# Fitting a minibinder to an acetolactate synthase small subunit

The target surface considered here consisted of a helix, an exposed β-strand edge beside it, and the largely nonpolar groove between them, bordered by loops and charged side chains. It belonged to the acetolactate synthase small subunit of a Nitrososphaerota archaeon, and its partner was a 65-residue minibinder.

Target sequence: MTALKILSVLVENKPGTLFRVTHMIRLMRLNIEGLTCGVTNGGDRSRITMTVNGDDATLDFLAKQLSKVIDVYEAQTYSPEEVTARELALVKLNLSSVSHLDDRRLQGARIVETSDRSITVEIIGTPSEIDRFIHRFDRSQILELARTGTTAVPKG

Starting binder: GGPTRLVVEYPEDKLSPEQLAQMRELERKYQAIPNPTQEEKEEAIREFAALALEFPVNGSVRFVN

Here is the predicted structure of the unmutated complex.
């Protein structure tokens, strides 16, 4: 049985680079389930984190081949057990929907901004943890929501 | 369980009106598909990533049940 794996690549911000990366994934008959792009500090590169289904040997080979592609600076694969994975969400709530600062629905989140009409909180966790936090509120109570997608680093 | 759906996230305030229109067209196209095939899912992911790298902009795309 193939398992869900994480493929992390650091690439130049050029459309041609992405096309070559995704083309190689398709040639190896791997299934992409999701993708997160994060622009780096310099703005000229992005880290792409992909969730893919495939066996370890195929993914290891893919990572080695991607590392040789022009404008791909890093390529690494991980199983879910090999990484610490986190996602960050910012949730702006209608202030009228929060009874006071110790509202139990805010547990697990950090207050990062308040205004006359809103409170913005930060939550860091697995995607499931963030989903559970968000579901504590009705959609009408959420003024804005931004999630980064999953990022991961190896354990150890 | 519910139907598979597309989840796309990006900071709208970082995009020009033209870039935002491209992202919203992508969302409209793939959110209209009630049970996308694996090929349709991969195409949506590829289209999103191409825009995200071109702009560039942070963001994510995934399909959830």
């Amino acid at each position: 049985m193939t398992a869900l794996k994480i493929l992390s690549v650091l690439v130049e911000n050029k459309p041609g680079t992405l096309f070559r990366v995704t083309h190689m994934i398709r040639l190896m008959r791997l299934n992409i389930e999701g993708l997160t792009c994060g622009v780096t500090n310099g703005g000229d590169r992005s880290r792409i984190t992909m969730t893919v289904n495939g066996d370890d040997a195929t993914l290891d080979f893919l990572a080695k081949q991607l590392s040789k592609v022009i404008d791909v600076y890093e390529a690494q694969t991980y199983s879910p057990e090999e990484v610490t994975a986190r996602e960050l969400a910012l949730v702006k709530l209608n202030l009228s929907s929060v009874s006071h600062l110790d509202d139990r629905r805010l547990q697990g989140a950090r207050i990062v901004e308040t205004s006359d009409r809103s409170i913005t909180v930060e939550i860091i966790g697995t995607p499931s943890e963030i989903d559970r936090f968000i579901h504590r509120f009705d959609r009408s109570q959420i003024l804005e929501l931004a999630r980064t997608g999953t990022t991961a680093v190896p354990k150890g | 369980g519910g139907p598979t759906r597309l989840v796309v996230e990006y900071p709208e305030d970082k995009l020009s009106p033209e870039q935002l229109a491209q992202m919203r067209e992508l969302e409209r196209k793939y959110q209209a598909i009630p049970n996308p095939t694996q090929e349709e899912k991969e195409e949506a992911i590829r289209e999103f990533a191409a825009l995200a790298l071109e702009f560039p902009v942070n963001g994510s795309v995934r399909f959830v049940n």

All structures, and every rise or fall in binding, came from computation and were never checked by experiment. Each round mutated the best design so far and was compared with it. Target residues are labelled as such; all others belong to the binder.

## The binder's second helix and second strand

Round 1 introduced G1D, E42W and A52M, and predicted affinity rose. The starting binder could not be placed reliably, but this variant could. On the second helix, W42 lay against target I25, R26 and I32 and hydrogen-bonded to the backbone of target L30, while M52 met target C37. D1 only grazed target R139. The added nonpolar surface plausibly anchored the helix, and all three mutations were kept.

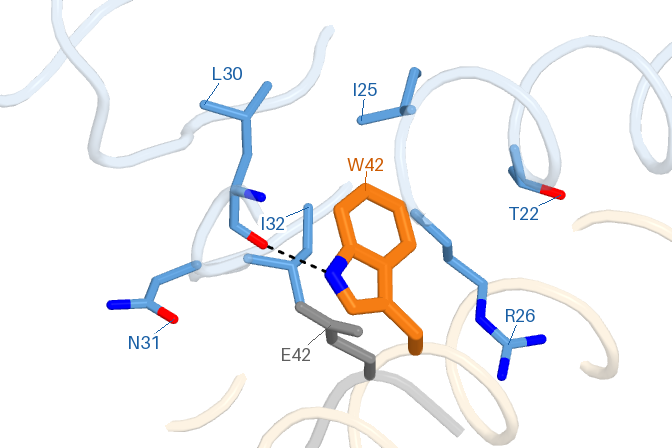
E42W, with the old side chain in gray, the new one in orange, and target residues including I25, R26, L30 and I32 in blue. Dashes in these pictures mark polar contacts in a single prediction; the discussion ignores those that don't recur across predictions.

Round 2 tried D1E, Q38H and S60D, and predicted affinity fell sharply. Q38 had hydrogen-bonded to the backbone of target I32, and S60 to that of target T148. The variant had no dependable placement, so disruption of those bonds was only a possible cause. It was discarded.

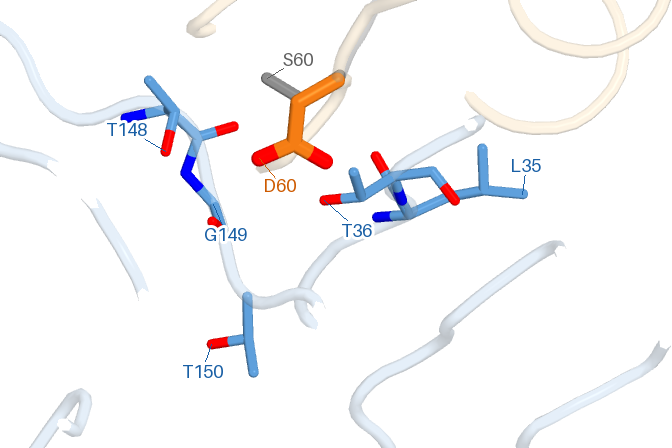
S60D laid onto the earlier design's pose, near target T36, T148 and G149.

With L53V and S60F in round 3, predicted affinity was higher. On the helix, L53 had touched target V11 and L18; the shorter valine met target N13, K14 and L18. On the second strand, F60 gave up serine's hydrogen bond but spread its ring over target T36, R147, T148 and G149. Nearby, R62 gained a salt bridge to target E87. Both mutations were carried forward.

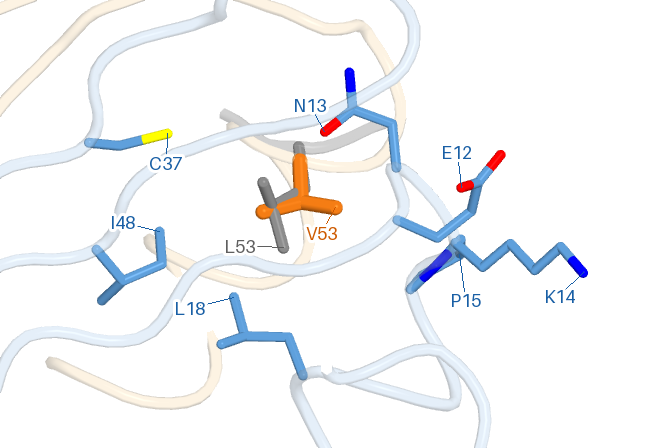
L53V beside target N13, K14 and L18.

Round 4 paired E43D with A50Q, and predicted affinity rose. The shorter acid preserved the salt bridge to target R26. Glutamine rested against target L18, which alanine had scarcely reached, and the backbone of E39 gained a hydrogen bond to target R26. The helix may have fitted more closely, and both mutations stayed.

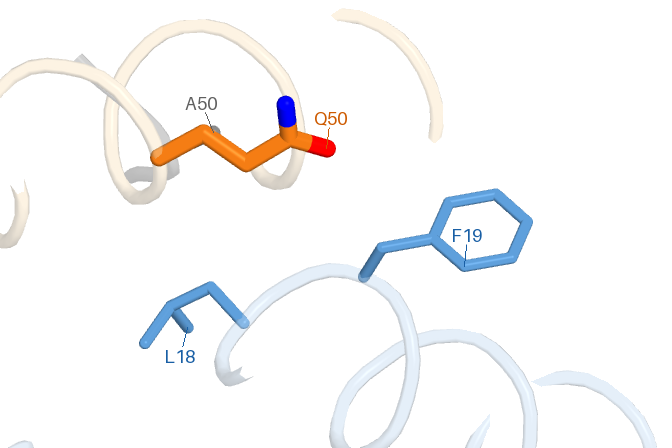
A50Q beside target L18 and F19.

F60N and R62Q, in round 5, lowered predicted affinity. Asparagine hydrogen-bonded to the backbone of target T148 but lacked the ring's contact with target R147. Neutral Q62 bonded to the backbone of target R147 and could not replace arginine's salt bridge to target E87. The new bonds apparently did not repay these losses, and neither mutation was kept.

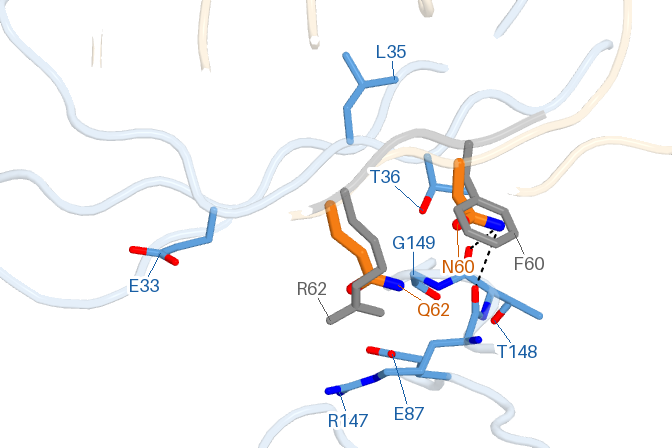
R62Q and F60N among target T36, E87, R147 and T148.

Round 6 made Q50F, E54Y and V57Y, and predicted affinity was far lower. Q50 had contacted target L18, E54 had contacted target P15, and V57, in a loop, had brushed target C37 and V39. Three aromatic rings may have crowded this region, but the rejected variant gave no reliable structure to inspect.

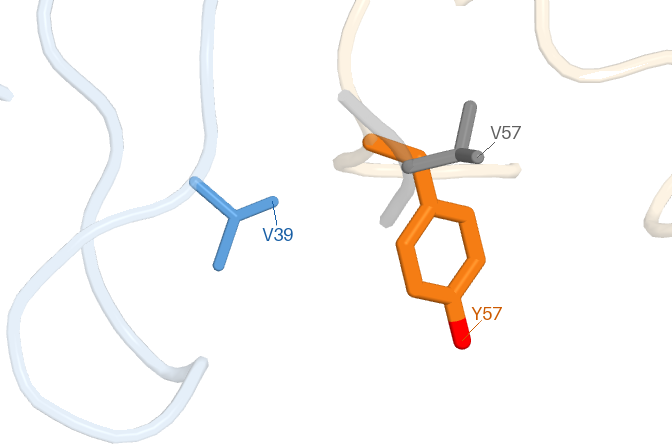
V57Y near target V39.

After G59M and F60Q in round 7, predicted affinity fell steeply. G59 had formed a backbone hydrogen bond with target C37, and F60 had covered target T36 and R147 through G149. Glycine fits where larger residues cannot, so methionine might have disturbed strand pairing just as the ring's packing disappeared. No trustworthy placement emerged, and the pair was dropped.

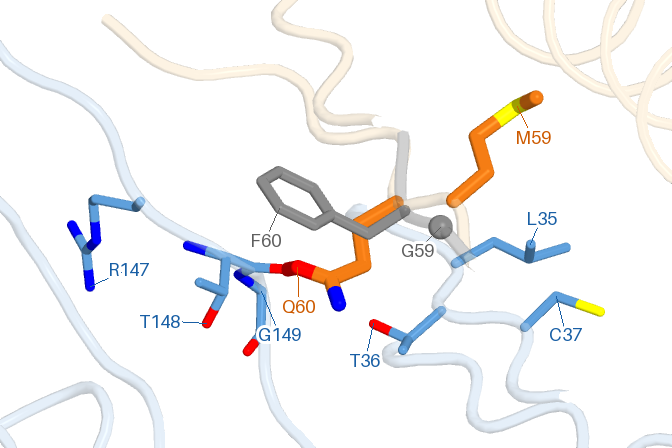
F60Q and G59M near target T36, C37 and T148.

## Charges at the edges of the interface

Round 8 combined D43N and R62V, and predicted affinity fell. The salt bridge from position 43 to target R26 became a hydrogen bond, and E39 lost its backbone bond to that arginine. V62 touched only target G34, whereas arginine had reached target E87, R147 and T148. Losing either charge pair could have mattered, and neither mutation was retained.

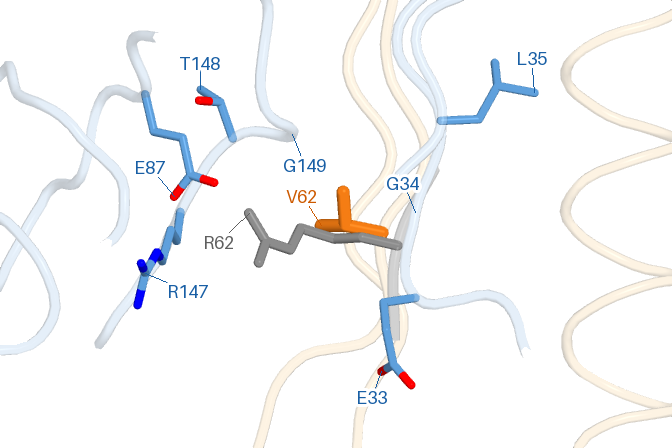
R62V with target G34, E87, R147 and T148.

In round 9, E39K accompanied R62V, and predicted affinity was much lower. Valine again met target G34. E39 had formed a salt bridge with target R26, whereas lysine put a positive charge beside it. Since rounds 8 and 9 shared R62V, E39K appeared more costly than D43N, plausibly through repulsion. This variant was also set aside.

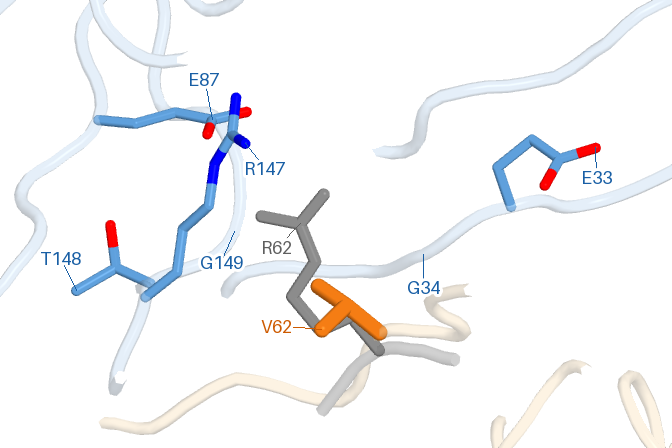
R62V near target E33, G34 and E87.

Round 10 tested R62S and N65S, and predicted affinity fell. S62 barely reached target E33 and G34, forfeiting the bridge to target E87 and the bond to target T148. The terminal N65 had only skimmed target R139, so the arginine seemed the likelier loss. The round 4 design remained the best so far.

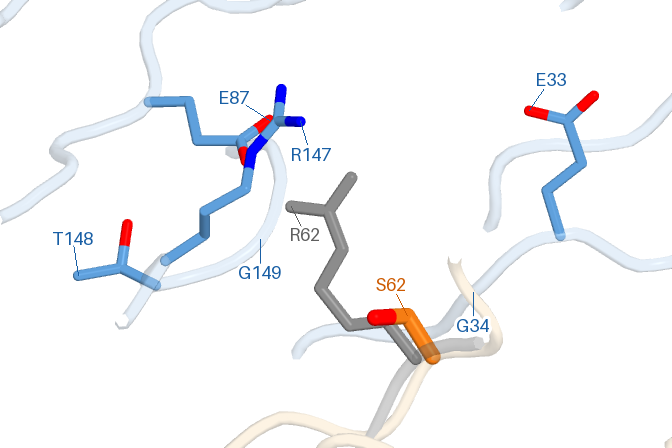
R62S with target E33, G34, E87 and T148.

## The groove and its rim

E27Q and I45M came in round 11, and predicted affinity rose. Position 27, on the first helix, had no lasting target contact before or after. Methionine touched target I32, G34 and L35, just as isoleucine had, so the mutated residues' own contacts did not explain the result. The helix may have resettled: R46 gained target L18, Q50 bonded to the backbone of target K14, and W42 exchanged target T22 and R26 for target M50. Both mutations were adopted.

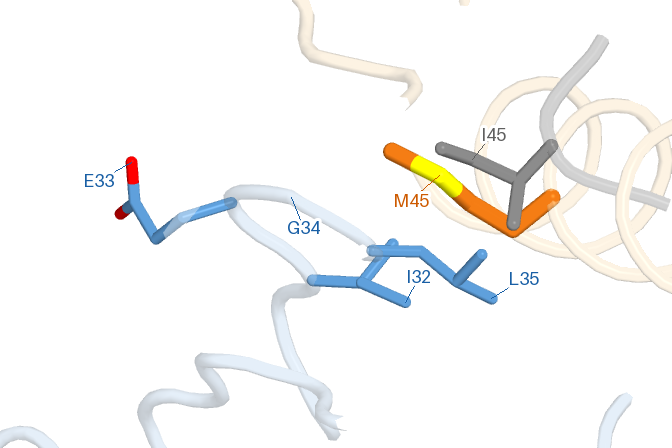
I45M against target I32, G34 and L35.

Round 12 brought V53F and R62N, with a large fall in predicted affinity. V53 by then sat against target V11, N13 and I48. Phenylalanine left target N13 and added target L18, C37 and S46, but N62 lost the salt bridge, and R5 and R46 ended up near target arginines. The ring may have displaced the binder despite its wider reach. Both mutations were dropped.

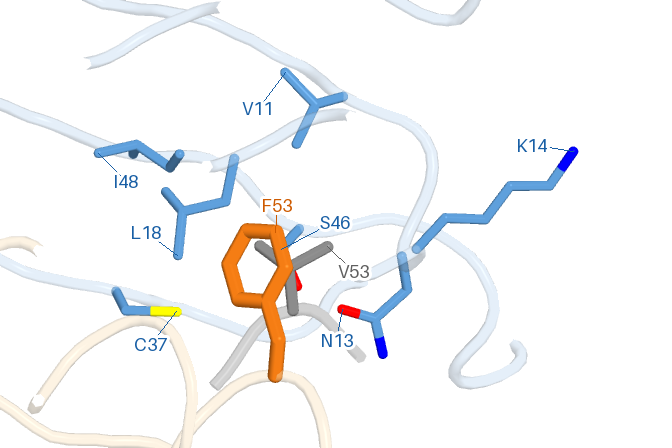
V53F among target V11, L18, C37, S46 and I48.

For Q50E and R62K in round 13, predicted affinity was far lower. Q50 had hydrogen-bonded to the backbone of target K14, T17 and L18; glutamate, which lacks the amide's donor group, bonded only to that of target F19. Lysine remained near the positive target R147 without bridging to target E87, so conserving charge did not conserve the interaction. Neither was kept.

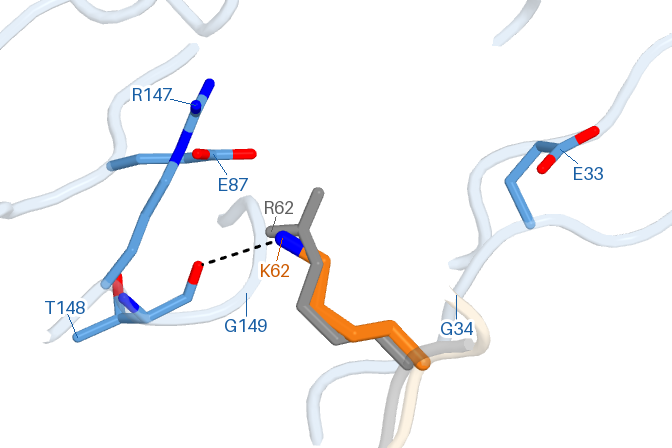
R62K near target E87, R147 and T148.

Round 14 substituted V53T and V61L, and predicted affinity fell markedly. L61 preserved the backbone pairing with target L35. Threonine, though shaped like valine, left target V11, N13 and I48 for target L18, and Q50 lost its contacts with target K14 and G16. A hydroxyl probably suited this mostly nonpolar pocket poorly, although leucine could have contributed. The variant was discarded.

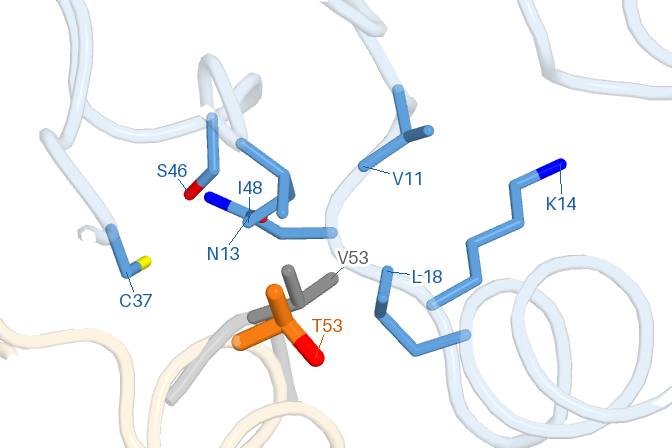
V53T with target V11, N13, L18 and I48.

M45A, R46E and M52S made up round 15, and predicted affinity was much lower. E46 formed a salt bridge with target R26 and a hydrogen bond with target H23, but lost arginine's contact with target L18. A45 hardly reached target I32 and L35, and S52 no longer met target C37. The new polar contacts seemingly could not offset so much lost packing, and none of the three was retained.

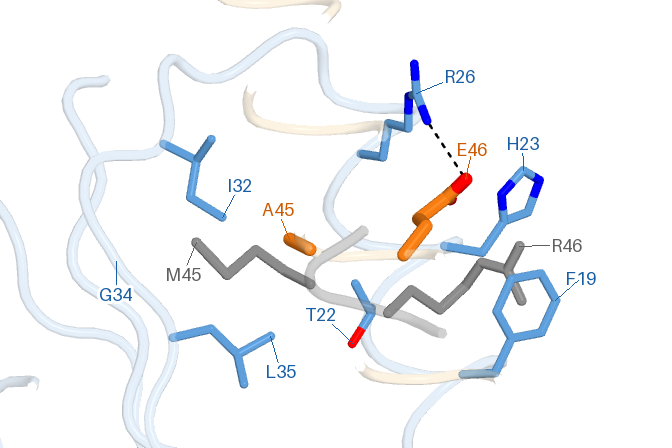
R46E and M45A near target F19, H23, R26, I32 and L35.

Round 16 introduced W42N, M45I and R46M, and predicted affinity was higher. Asparagine surrendered most of tryptophan's packing but hydrogen-bonded to the backbone of both target L30 and I32. Position 45 returned to isoleucine, against target I32 and L35. Where R46 had touched target L18, F19 and T22, methionine lay among target L18, V21, T22, I25 and I32. M46 may thus have taken over part of the tryptophan's nonpolar role. All three were carried forward.

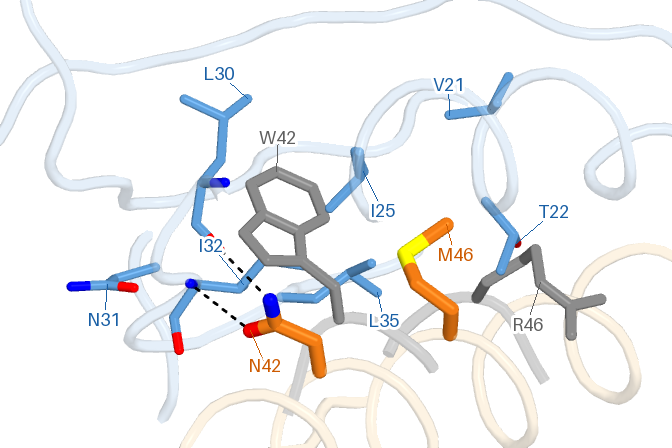
W42N and R46M with target V21, T22, I25, L30 and I32.

## The ends of the helix and the adjoining loop

D43T and E54K, in round 17, left predicted affinity essentially unchanged. Threonine lost the salt bridge to target R26, while lysine leaned on target P15 as glutamate had. Either that bridge was dispensable here or something compensated, such as Q50's new hydrogen bond to target T22. The mutations were not adopted.

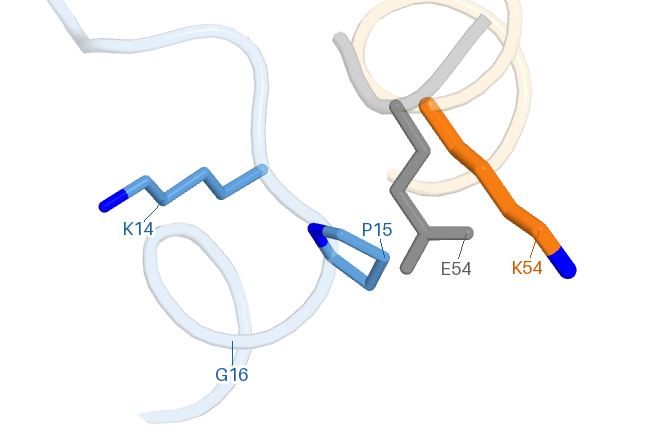
E54K beside target K14, P15 and G16.

Round 18 tried V53L, P56Q and V57A, and predicted affinity fell. Leucine gained target C37 but lost target V11 and N13. In the loop, Q56 lost proline's contact with target V39, and position 57 stayed peripheral. A poorer pocket fit or a more flexible loop could have been responsible, and the variant was set aside.

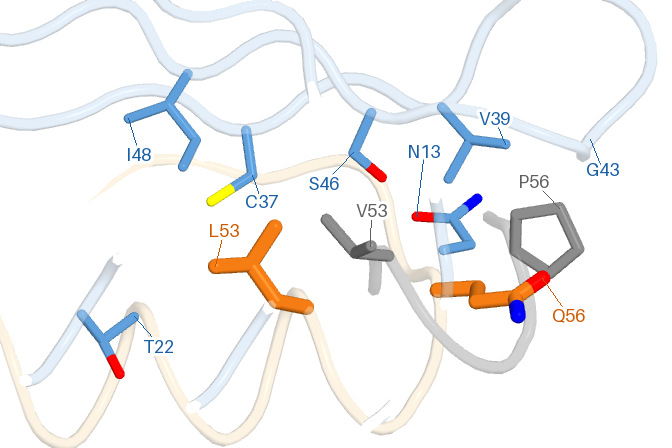
V53L and P56Q near target N13, C37, V39 and I48.

With Q38K, E39P and F60L in round 19, predicted affinity fell sharply. Q38 had engaged target N31 and I32, and F60 had covered target T36, T148 and G149. E39 no longer made a steady contact, but proline could have altered the helix's first turn. The variant could not be positioned reliably, leaving the cause open, and it was rejected.

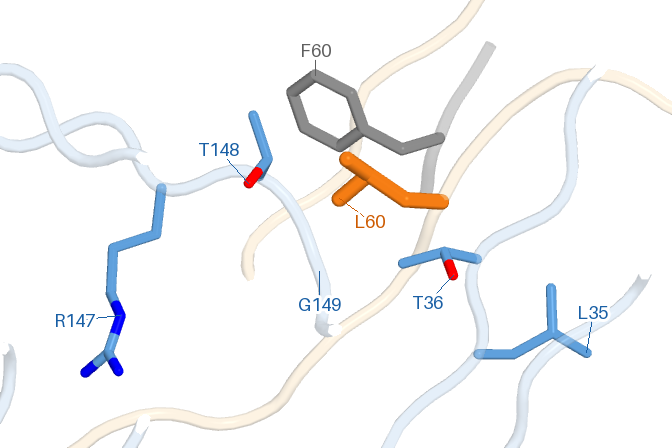
F60L near target T36, T148 and G149.

## What this surface asked of a binder

The round 16 design was the best overall, with a confidently modelled interface and far higher predicted affinity than the start. It carried G1D, E27Q, E42N, E43D, R46M, A50Q, A52M, L53V and S60F.

Final binder: DGPTRLVVEYPEDKLSPEQLAQMRELQRKYQAIPNPTQEEKNDAIMEFAQLMVEFPVNGFVRFVN

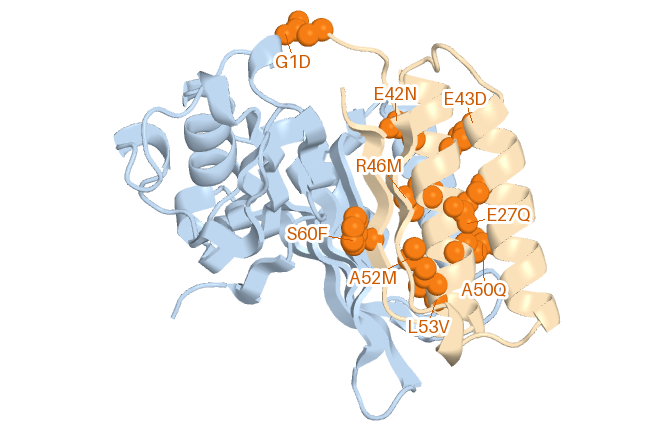
The whole final complex, with the target in pale blue, the binder in pale orange and side chains that differ from the start as orange spheres.

Because mutations always came in groups, preferences at single positions remained inferences. The predictions favored a nonpolar helix face in the groove: I45 against target I32 and L35, M46 along the target helix, M52 on target C37, and a compact V53 between target V11, L18 and I48. Amides at 38 and 42 bonded to the target backbone, with Q50 at the groove's other end.

Along the strand, they favored G59 and V61 pairing with target C37 and L35, an aromatic ring at 60, and an arginine at 62 that reached target E33 and E87. Every variant that replaced R62 had lower predicted affinity. The predictions also argued against larger or polar replacements for V53, small side chains at 45 and 52 together, lysine at 39 beside target R26, and clustered aromatics at 50, 54 and 57.